Scientist: The target is a DUF1885 family protein from Bacillales. Its site is largely helical, bordered by loops and strands, and the binder is an 80-residue minibinder.

The target sequence is MSSSAYIKLVKTSSQETITIQEVKDLLEYYKAITAKTGDQVDWGYSKAAFPYEIKEYTQGDGKRLWLQSLDDRYNTILIGVGTETIQDADSTERIQSYIQLTLPENAAMGDKSKANEFCKFLAKKLQAELQLFNGRIMYFNGRK

The binder starts as SDDEILDKTSDIVSFLMARVFHLEKLPKKDPKIRIQRRILIKILEAIYKFLNNFDPNDPDVIELKEYSTYAINILKKLLQ

Backbone model:
């Protein structure tokens, strides 16, 4: 059974909206910083830290990301962006932007572990609210 | 806090899982590699025991035990 995690942009997040290109740019940054760490630890962690090729595809007028494995212990992570109309505490409506990571039914154990890492990385960078695949909610939105 | 400790443990287990996949690709009979596989089993078993100090119904604890057991089983099969 497939499952999803959501990175939700809230009022205290670093930005109100997110594009798929911005998500791709953040993942390329993750890849770059973990590659530097991998070069320092001598066993090829740079490829192991991000064992995917990022592929873009279009569905309708929206773009999605397909993280396709480069290693046989990983398979696929799917990433999209979306919006949802929500009600604030004062009953006013607003449009909430979010990133959705999806683990397909054939996701490997490695994909589940890496997707959790990517979710936390993205949510921290965006100071967002994170709903993980296991239902845990984490808050990275700015306070004090 | 317990959440911060579990998050750090999650990062460690993710790193160790990647190491296990790397060791899986190395020669099965190399004595230096076999030693590294045995050491990694001990580390993962220690993490599993450490996780017993937390709520066994916490979904993060359940996942981390599952990931640790998965990695241990790969290593044990390679040492047979």
């Amino acid at each position: 059974m497939s499952s999803s995690a959501y990175i939700k942009l809230v009022k205290t997040s670093s930005q109100e909206t997110i594009t798929i290109q911005e998500v791709k740019d953040l993942l390329e940054y993750y890849k770059a910083i973990t590659a530097k760490t991998g070069d320092q630890v001598d066993w090829g962690y740079s490829k192991a830290a991000f064992p995917y090729e990022i592929k873009e595809y279009t569905q309708g007028d929206g773009k999605r990301l397909w993280l396709q494995s480069l290693d046989d212990r990983y398979n696929t992570i799917l990433i999209g962006v979306g919006t949802e109309t929500i009600q604030d505490a004062d009953s006013t409506e607003r449009i909430q932007s979010y990133i959705q990571l999806t683990l397909p039914e054939n996701a490997a154990m490695g994909d589940k572990s890496k997707a959790n890492e990517f979710c936390k990385f993205l949510a921290k960078k965006l100071q967002a609210e994170l709903q993980l695949f296991n239902g845990r909610i984490m808050y990275f939105n700015g306070r004090k | 806090s317990d959440d911060e400790i579990l998050d750090k443990t999650s990062d460690i287990v993710s790193f160790l899982m990647a190491r296990v996949f790397h060791l899986e690709k190395l020669p099965k009979k190399d004595p230096k590699i076999r030693i590294q596989r045995r050491i990694l089993i001990k580390i993962l078993e220690a993490i599993y025991k450490f996780l017993n100090n937390f709520d066994p119904n916490d979904p993060d604890v359940i996942e981390l035990k599952e990931y640790s057991t998965y990695a241990i089983n790969i290593l044990k099969k390679l040492l047979q």

How do they meet?

Colleague: The binder's first and third helices face the site. There the target offers aromatic Trp43, Tyr45 and Tyr74, a helical stretch from Met109 to Lys120, and polar residues including Asp71, Arg73, Asn134 and Arg136. Every structure and binding outcome here comes from computation rather than experiment.

Scientist: Call the best design so far the template. How does mutating binder Tyr67 to Phe affect it?

Colleague: The mutant probably outperforms the starting design and becomes the template. This third-helix ring loses its hydroxyl, stays against target Met109 and Ser113, and adds Lys112, suggesting that the patch suits a nonpolar ring. Binder Glu63 trades target Asn134 for Asn116, binder Ser10 gains a hydrogen bond to target Lys120, and binder Phe21 reaches target Gly110.

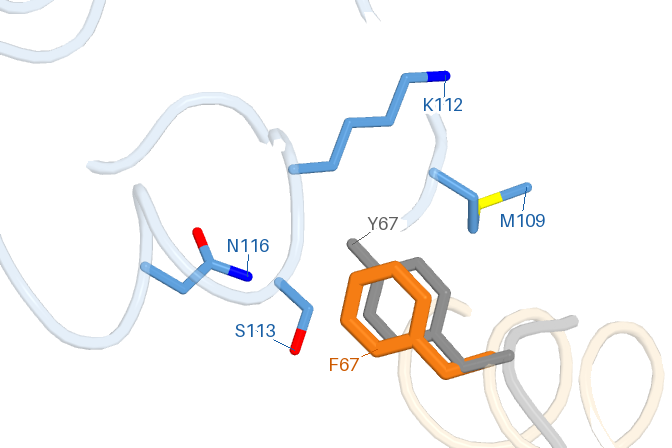
Binder Tyr67 to Phe, with the old side chain gray, the new one orange, and target Met109, Lys112, Ser113 and Asn116 blue. Here and below, any dashes link polar atoms that lie close in one sampled model; the text follows the consensus of the predictions, so the two can differ.

Scientist: Does Arg19 to Ile improve binding?

Colleague: No, predicted binding declines. In the first helix, arginine lies against target Trp43, whereas isoleucine only grazes it, perhaps for lack of reach.

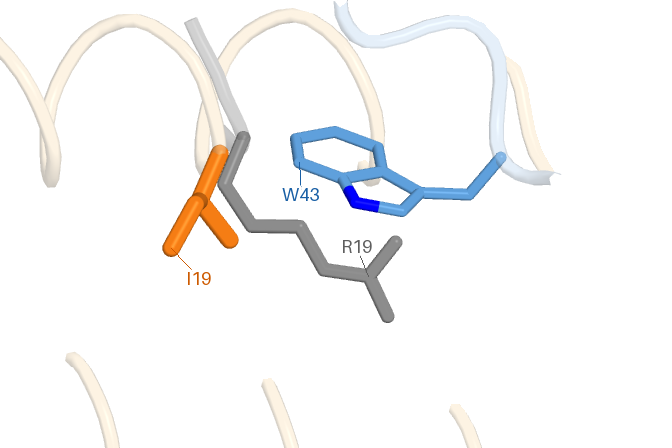
Binder Arg19 to Ile, beside target Trp43.

Scientist: Is the Phe15 to Asn mutant a stronger binder than the template?

Colleague: No, it is predicted to be weaker. This first-helix phenylalanine rests against target Trp43 and Tyr45, while the small, polar asparagine merely brushes Tyr45 and Glu117. A new backbone hydrogen bond between binder Asp3 and target Arg136 apparently cannot replace the aromatic packing.

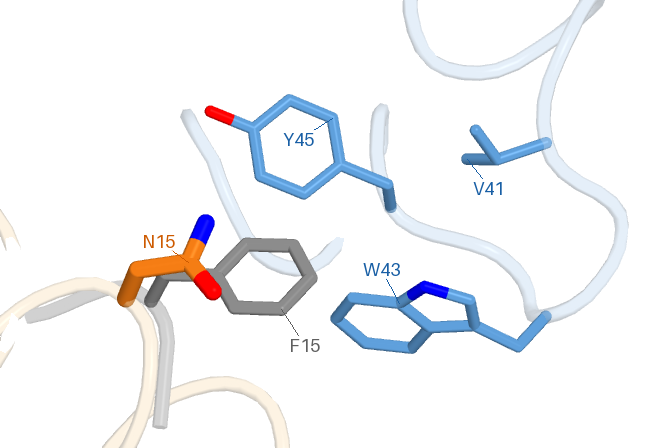
Binder Phe15 to Asn, with target Val41, Trp43 and Tyr45.

Scientist: Would Phe15 to Ile, Ala18 to Lys and Glu63 to Ile together disrupt binding?

Colleague: Yes, predicted binding is severely disrupted, and no reliable arrangement of the complex emerges. The mutations remove a ring and add a charge beside target Trp43 and Tyr45, and take away the hydrogen-bond partner of target Asn116. Any of these could contribute.

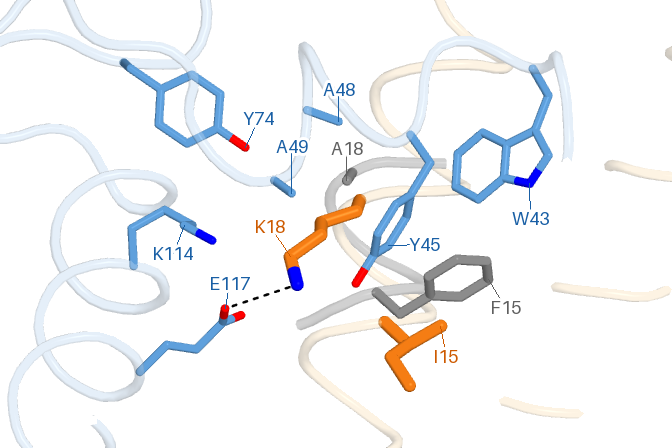
Binder Ala18 to Lys and Phe15 to Ile, with target residues including Trp43, Tyr45 and Ala48.

Scientist: Does the Ala18 to Ile mutant retain less affinity than the template?

Colleague: No, it is expected to hold more, and it becomes the template. Alanine in this first-helix position only skims target Trp43, Tyr45, Ala48 and Tyr74. Isoleucine settles against the first three, plausibly filling spare hydrophobic space. Binder Glu63 also regains its hydrogen bond to target Asn134, though binder Ser14 loses one to target Glu117 and binder Met17 leaves target Met109.

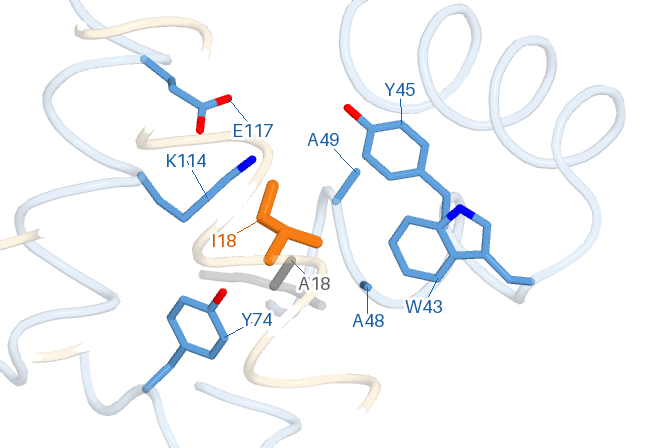
Binder Ala18 to Ile, with target residues including Trp43, Tyr45, Ala48 and Tyr74.

Scientist: How does Asp60 to Ser compare with that template?

Colleague: It probably matches it, so the template stays. This third-helix aspartate hydrogen-bonds to target Asn134 and forms a salt bridge with Arg136. Serine offers just a hydrogen bond to Arg136, but a new salt bridge between binder Asp11 and target Lys120 may compensate.

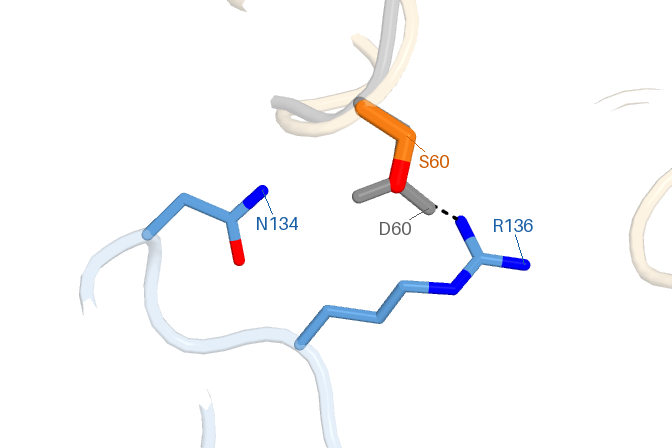
Binder Asp60 to Ser, with target Asn134 and Arg136.

Scientist: Is binding improved by combining Ser14 to Ala, Ile18 to Pro and Arg19 to Ile?

Colleague: No, predicted binding is on a par, and none is kept. Binder positions 14 and 19 still meet target Glu117 and Trp43, respectively. Proline retains only target Ala48, and binder Phe15 and His22 lose interactions with target Trp43. Since proline also tends to strain helices, the contacts don't explain this tolerance.

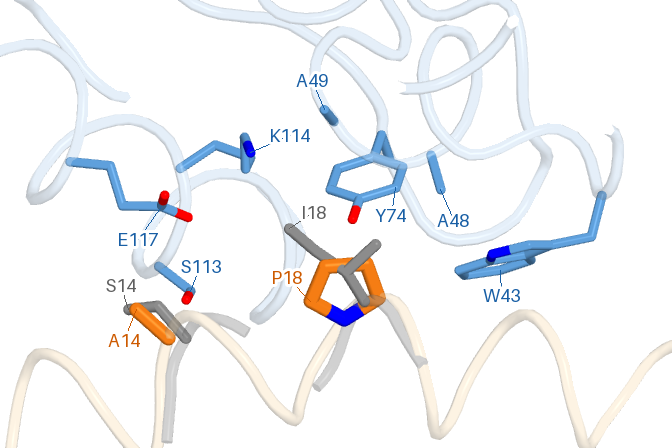
Binder Ile18 to Pro and Ser14 to Ala, with target residues including Trp43, Ala48 and Glu117.

Scientist: Do Phe15 to Met, Met17 to Ser and Asp60 to Glu make a stronger binder?

Colleague: No, a far weaker one is predicted. Binder position 15 lets go of target Trp43 and Tyr45, and position 17 now scarcely reaches target Ser113. Glutamate preserves the polar links to target Asn134 and Arg136, but binder Arg19, Glu63 and Glu66 lose contacts. Reduced first-helix packing is a plausible cause, though no mutation is isolated.

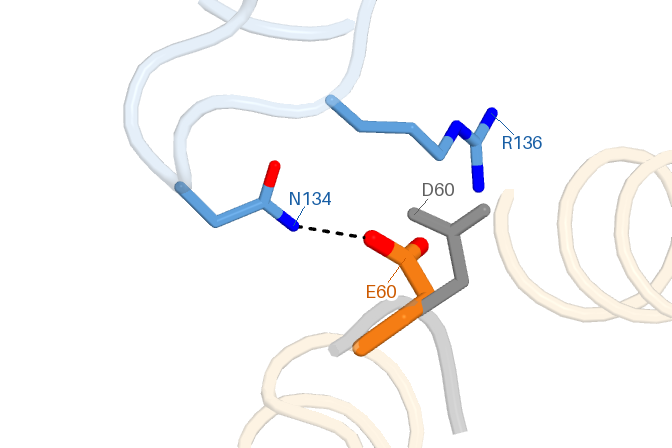
Binder Asp60 to Glu, with target Asn134 and Arg136.

Scientist: Would Ala71 to Leu disrupt binding?

Colleague: No, modelled binding looks undisturbed. Neither side chain makes lasting contact with the target from this third-helix position, so the extra bulk seems to offer nothing. The template keeps alanine.

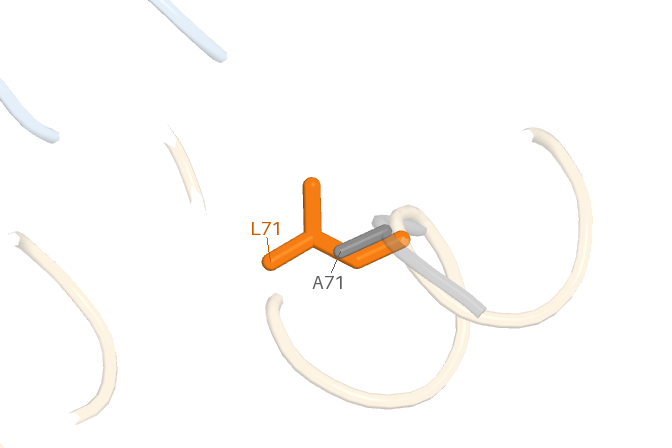
Binder Ala71 to Leu, with no target residue close enough to draw.

Scientist: With Leu6 to Phe, Ser14 to Ala and Ile33 to Ala, does the binder retain less affinity?

Colleague: No, computed affinity is about the same, and the template stands. Binder Phe6 just grazes target Arg136, position 14 stays against target Glu117, and position 33, in the second helix, remains outside the interface. Target Lys120 exchanges a hydrogen bond with binder Ser10 for a salt bridge with binder Asp11, possibly an even trade.

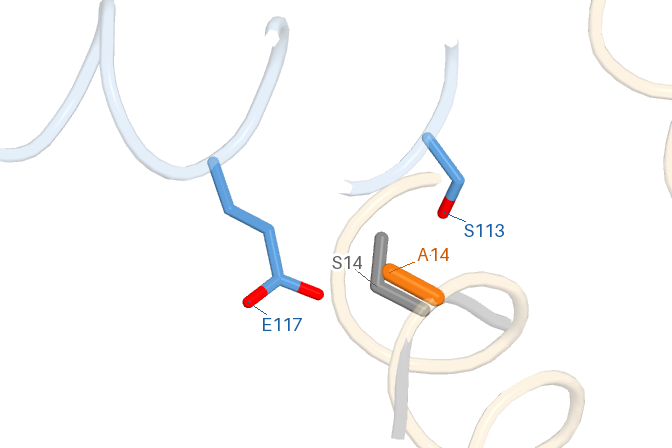
Binder Ser14 to Ala, with target Ser113 and Glu117.

Scientist: How does Ile74 to Trp affect the binder?

Colleague: It probably underperforms the template by a wide margin. Both side chains lie against target Arg73 from the third helix, so the contacts leave the drop unexplained. The bulky indole may simply fit poorly.

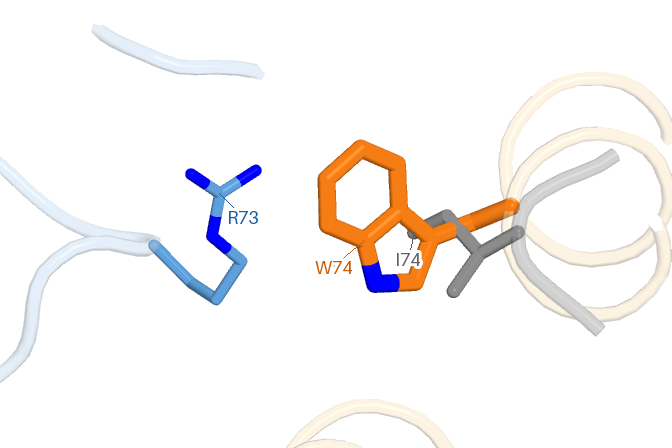
Binder Ile74 to Trp, beside target Arg73.

Scientist: Does Phe21 to Asp improve on the template?

Colleague: No, predicted binding declines sharply. This first-helix ring sits against target Arg73, Tyr74 and Gly110. Aspartate gains a salt bridge to Arg73 and a hydrogen bond to Tyr74, but loses Gly110. Binder Phe15 and Arg19 also come off target Trp43, and binder Asp11 nears the like-charged target Glu117. The new polar bonds seem a poor substitute for a broad nonpolar surface.

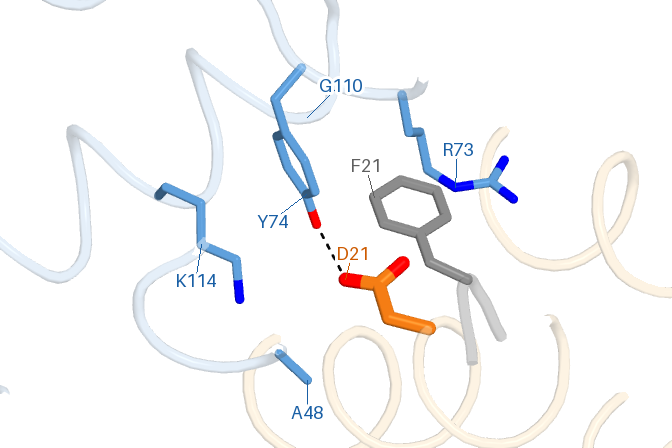
Binder Phe21 to Asp, with target residues including Arg73, Tyr74 and Gly110.

Scientist: Is the Phe67 to Ile mutant stronger?

Colleague: No, it is modelled as much weaker. Isoleucine keeps target Met109 but loses Lys112 and Ser113. Hydrophobicity alone appears insufficient. Taken with the tyrosine result, this suggests a need for a ring's reach, preferably without a hydroxyl.

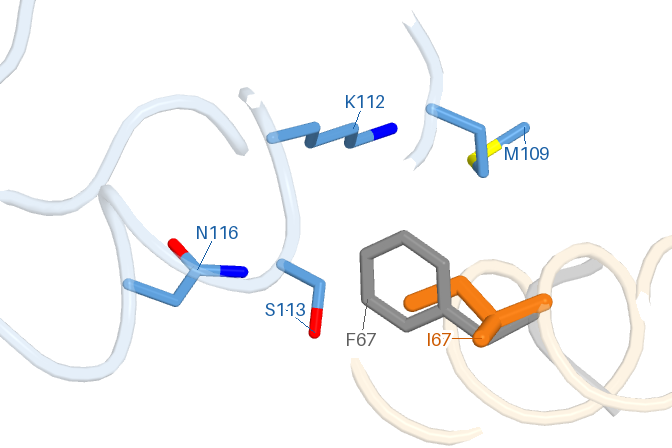
Binder Phe67 to Ile, with target Met109, Lys112, Ser113 and Asn116.

Scientist: Would Ile18 to Lys, Glu24 to Gln and Glu66 to Phe disrupt binding?

Colleague: Yes, the predicted loss is large, and the binder cannot be placed with confidence. In the template, binder Glu24 and Glu66 form salt bridges with target Arg73 and Lys112, respectively. Both acids disappear, while lysine puts a charge where isoleucine meets target Trp43, Tyr45 and Ala48. Their separate costs are unknown.

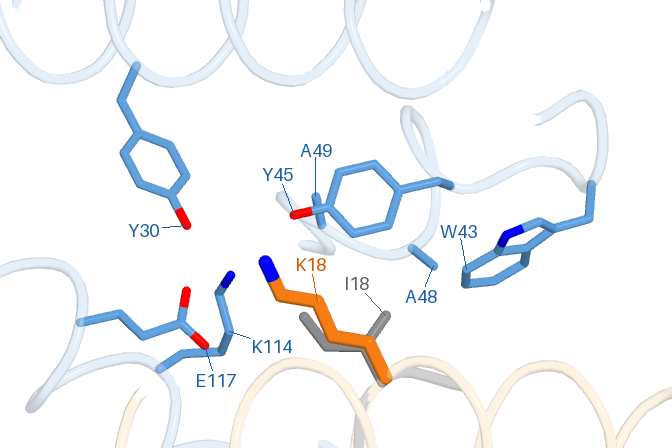
Binder Ile18 to Lys, laid onto the template's pose, with target residues including Trp43, Tyr45 and Ala48.

Scientist: Does a mutant with Asp3 to Ser, Asp60 to Leu and Ile74 to Glu retain less affinity?

Colleague: Yes, it is expected to retain far less, and its placement is uncertain. It removes two acids near target Arg136, although binder Asp3 hardly reaches that residue, and swaps a nonpolar neighbour of target Arg73 for a charged one. Either region could be responsible.

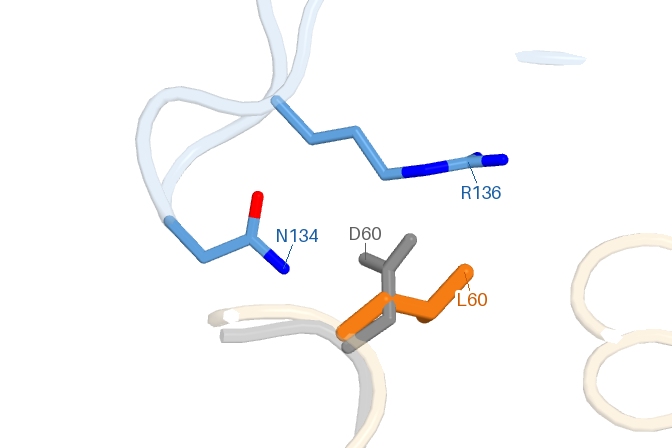
Binder Asp60 to Leu in the triple mutant, with target Asn134 and Arg136.

Scientist: How does Asp60 to Leu fare alone?

Colleague: It probably underperforms the template. Leucine still leans on target Arg136, but cannot form the salt bridge or the hydrogen bond to target Asn134. Binder Asp11 pairs with target Lys120, as it does in the Asp60 to Ser mutant, so serine's better showing suggests that position 60 needs a polar group.

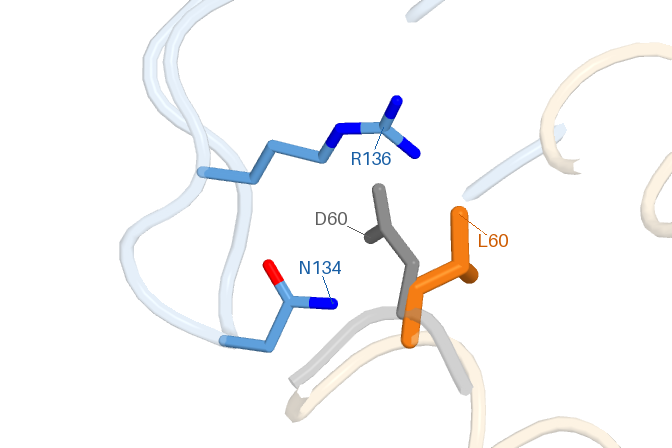
Binder Asp60 to Leu alone, with target Asn134 and Arg136.

Scientist: Does Pro59 to Thr give improved binding?

Colleague: No, computed binding declines. Both residues touch target Asn134, but farther along the third helix, binder Glu66 loses its salt bridge to target Lys112. Proline's rigidity may help position that helix.

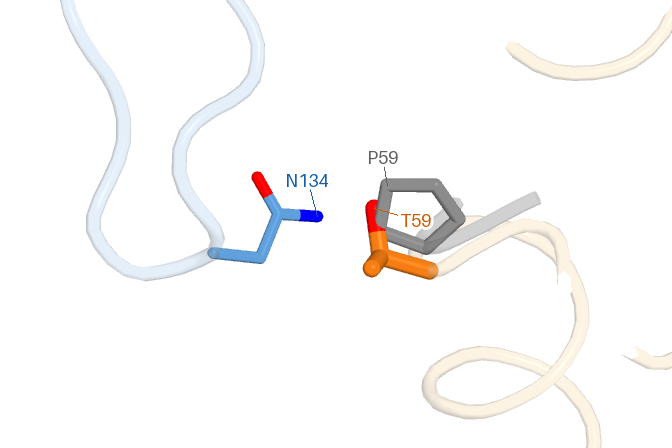
Binder Pro59 to Thr, beside target Asn134.

Scientist: Is the binder stronger with Ile18 to Met, Leu26 to Lys and Ile33 to Ala?

Colleague: Yes, it is predicted to be stronger, and all three enter the template. Methionine lies against target Tyr45 and Ala48, giving up isoleucine's contact with Trp43. Binder positions 26, in a loop, and 33 have no stable target contact before or after. Flexible methionine might fit more comfortably, but the contacts don't explain the gain, and no single mutation can take credit.

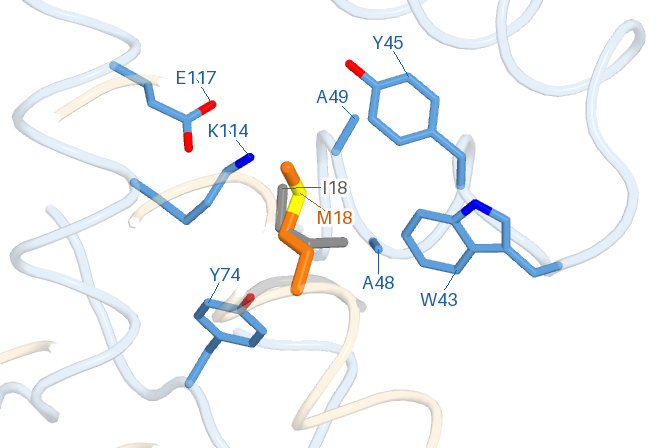
Binder Ile18 to Met, with target residues including Trp43, Tyr45 and Ala48.

Scientist: Would Ser14 to Leu, Arg19 to Ile and Ala71 to Leu disrupt this template's binding?

Colleague: Yes, predicted binding falls steeply. Binder Leu14 touches target Ser113 and Glu117 but lacks serine's hydrogen bond to Ser113. Binder Ile19 still meets target Trp43, and binder Leu71 stays off the interface. Binder Ser10, Phe21 and Glu66 lose contacts, while Asp7 and Met17 gain some. Crowding at position 14 may shift the fit, though that mutation is not isolated.

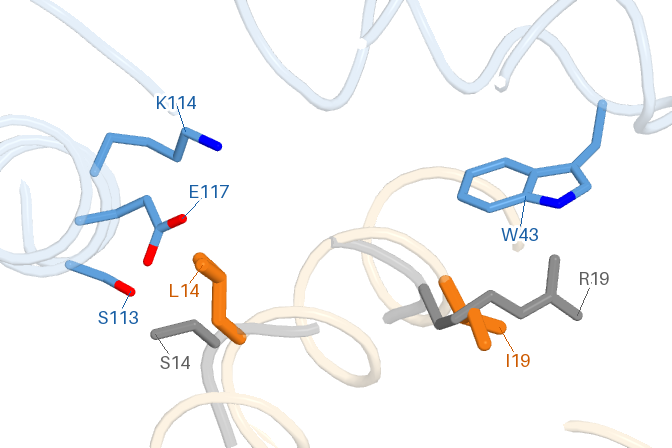
Binder Ser14 to Leu and Arg19 to Ile, with target Trp43, Ser113, Lys114 and Glu117.

Scientist: Which design is best overall?

Colleague: The one carrying Tyr67 to Phe, Ala18 to Met by way of isoleucine, Leu26 to Lys and Ile33 to Ala. It is predicted to bind far better than the start, with a confidently modelled interface.

Its sequence is SDDEILDKTSDIVSFLMMRVFHLEKKPKKDPKARIQRRILIKILEAIYKFLNNFDPNDPDVIELKEFSTYAINILKKLLQ

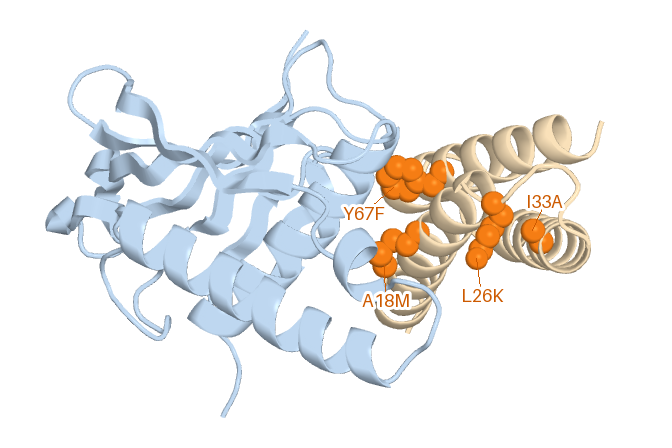
The final complex, with the target pale blue, the binder pale orange, and side chains that differ from the start as orange spheres.

Scientist: What does this target want from a binder?

Colleague: The predictions favor nonpolar packing from both contacting helices. On the first, that means Phe15 against target Trp43 and Tyr45, isoleucine or methionine at 18 against target Tyr45 and Ala48, and Phe21 against target Arg73, Tyr74 and Gly110. The long binder Arg19 is the safer choice beside target Trp43. On the third helix, they favor Phe67 across target Met109, Lys112 and Ser113, a moderately sized Ile74 by target Arg73, and Pro59 by target Asn134.

Around that packing, they favor a hydrogen-bonding side chain, aspartate or serine, at binder position 60 near target Arg136. The best design also pairs binder Asp7 with target Lys120, binder Glu24 with target Arg73, binder Lys25 with target Asp71, and binder Glu63 and Glu66 with target Lys112, though their individual worth is untested.

The predictions argue against small polar replacements at binder positions 15 and 21, isoleucine at 67, tryptophan at 74 and leucine at 60. Lysine at 18 and leucine at 14 also look risky, but that evidence comes only from combined mutations.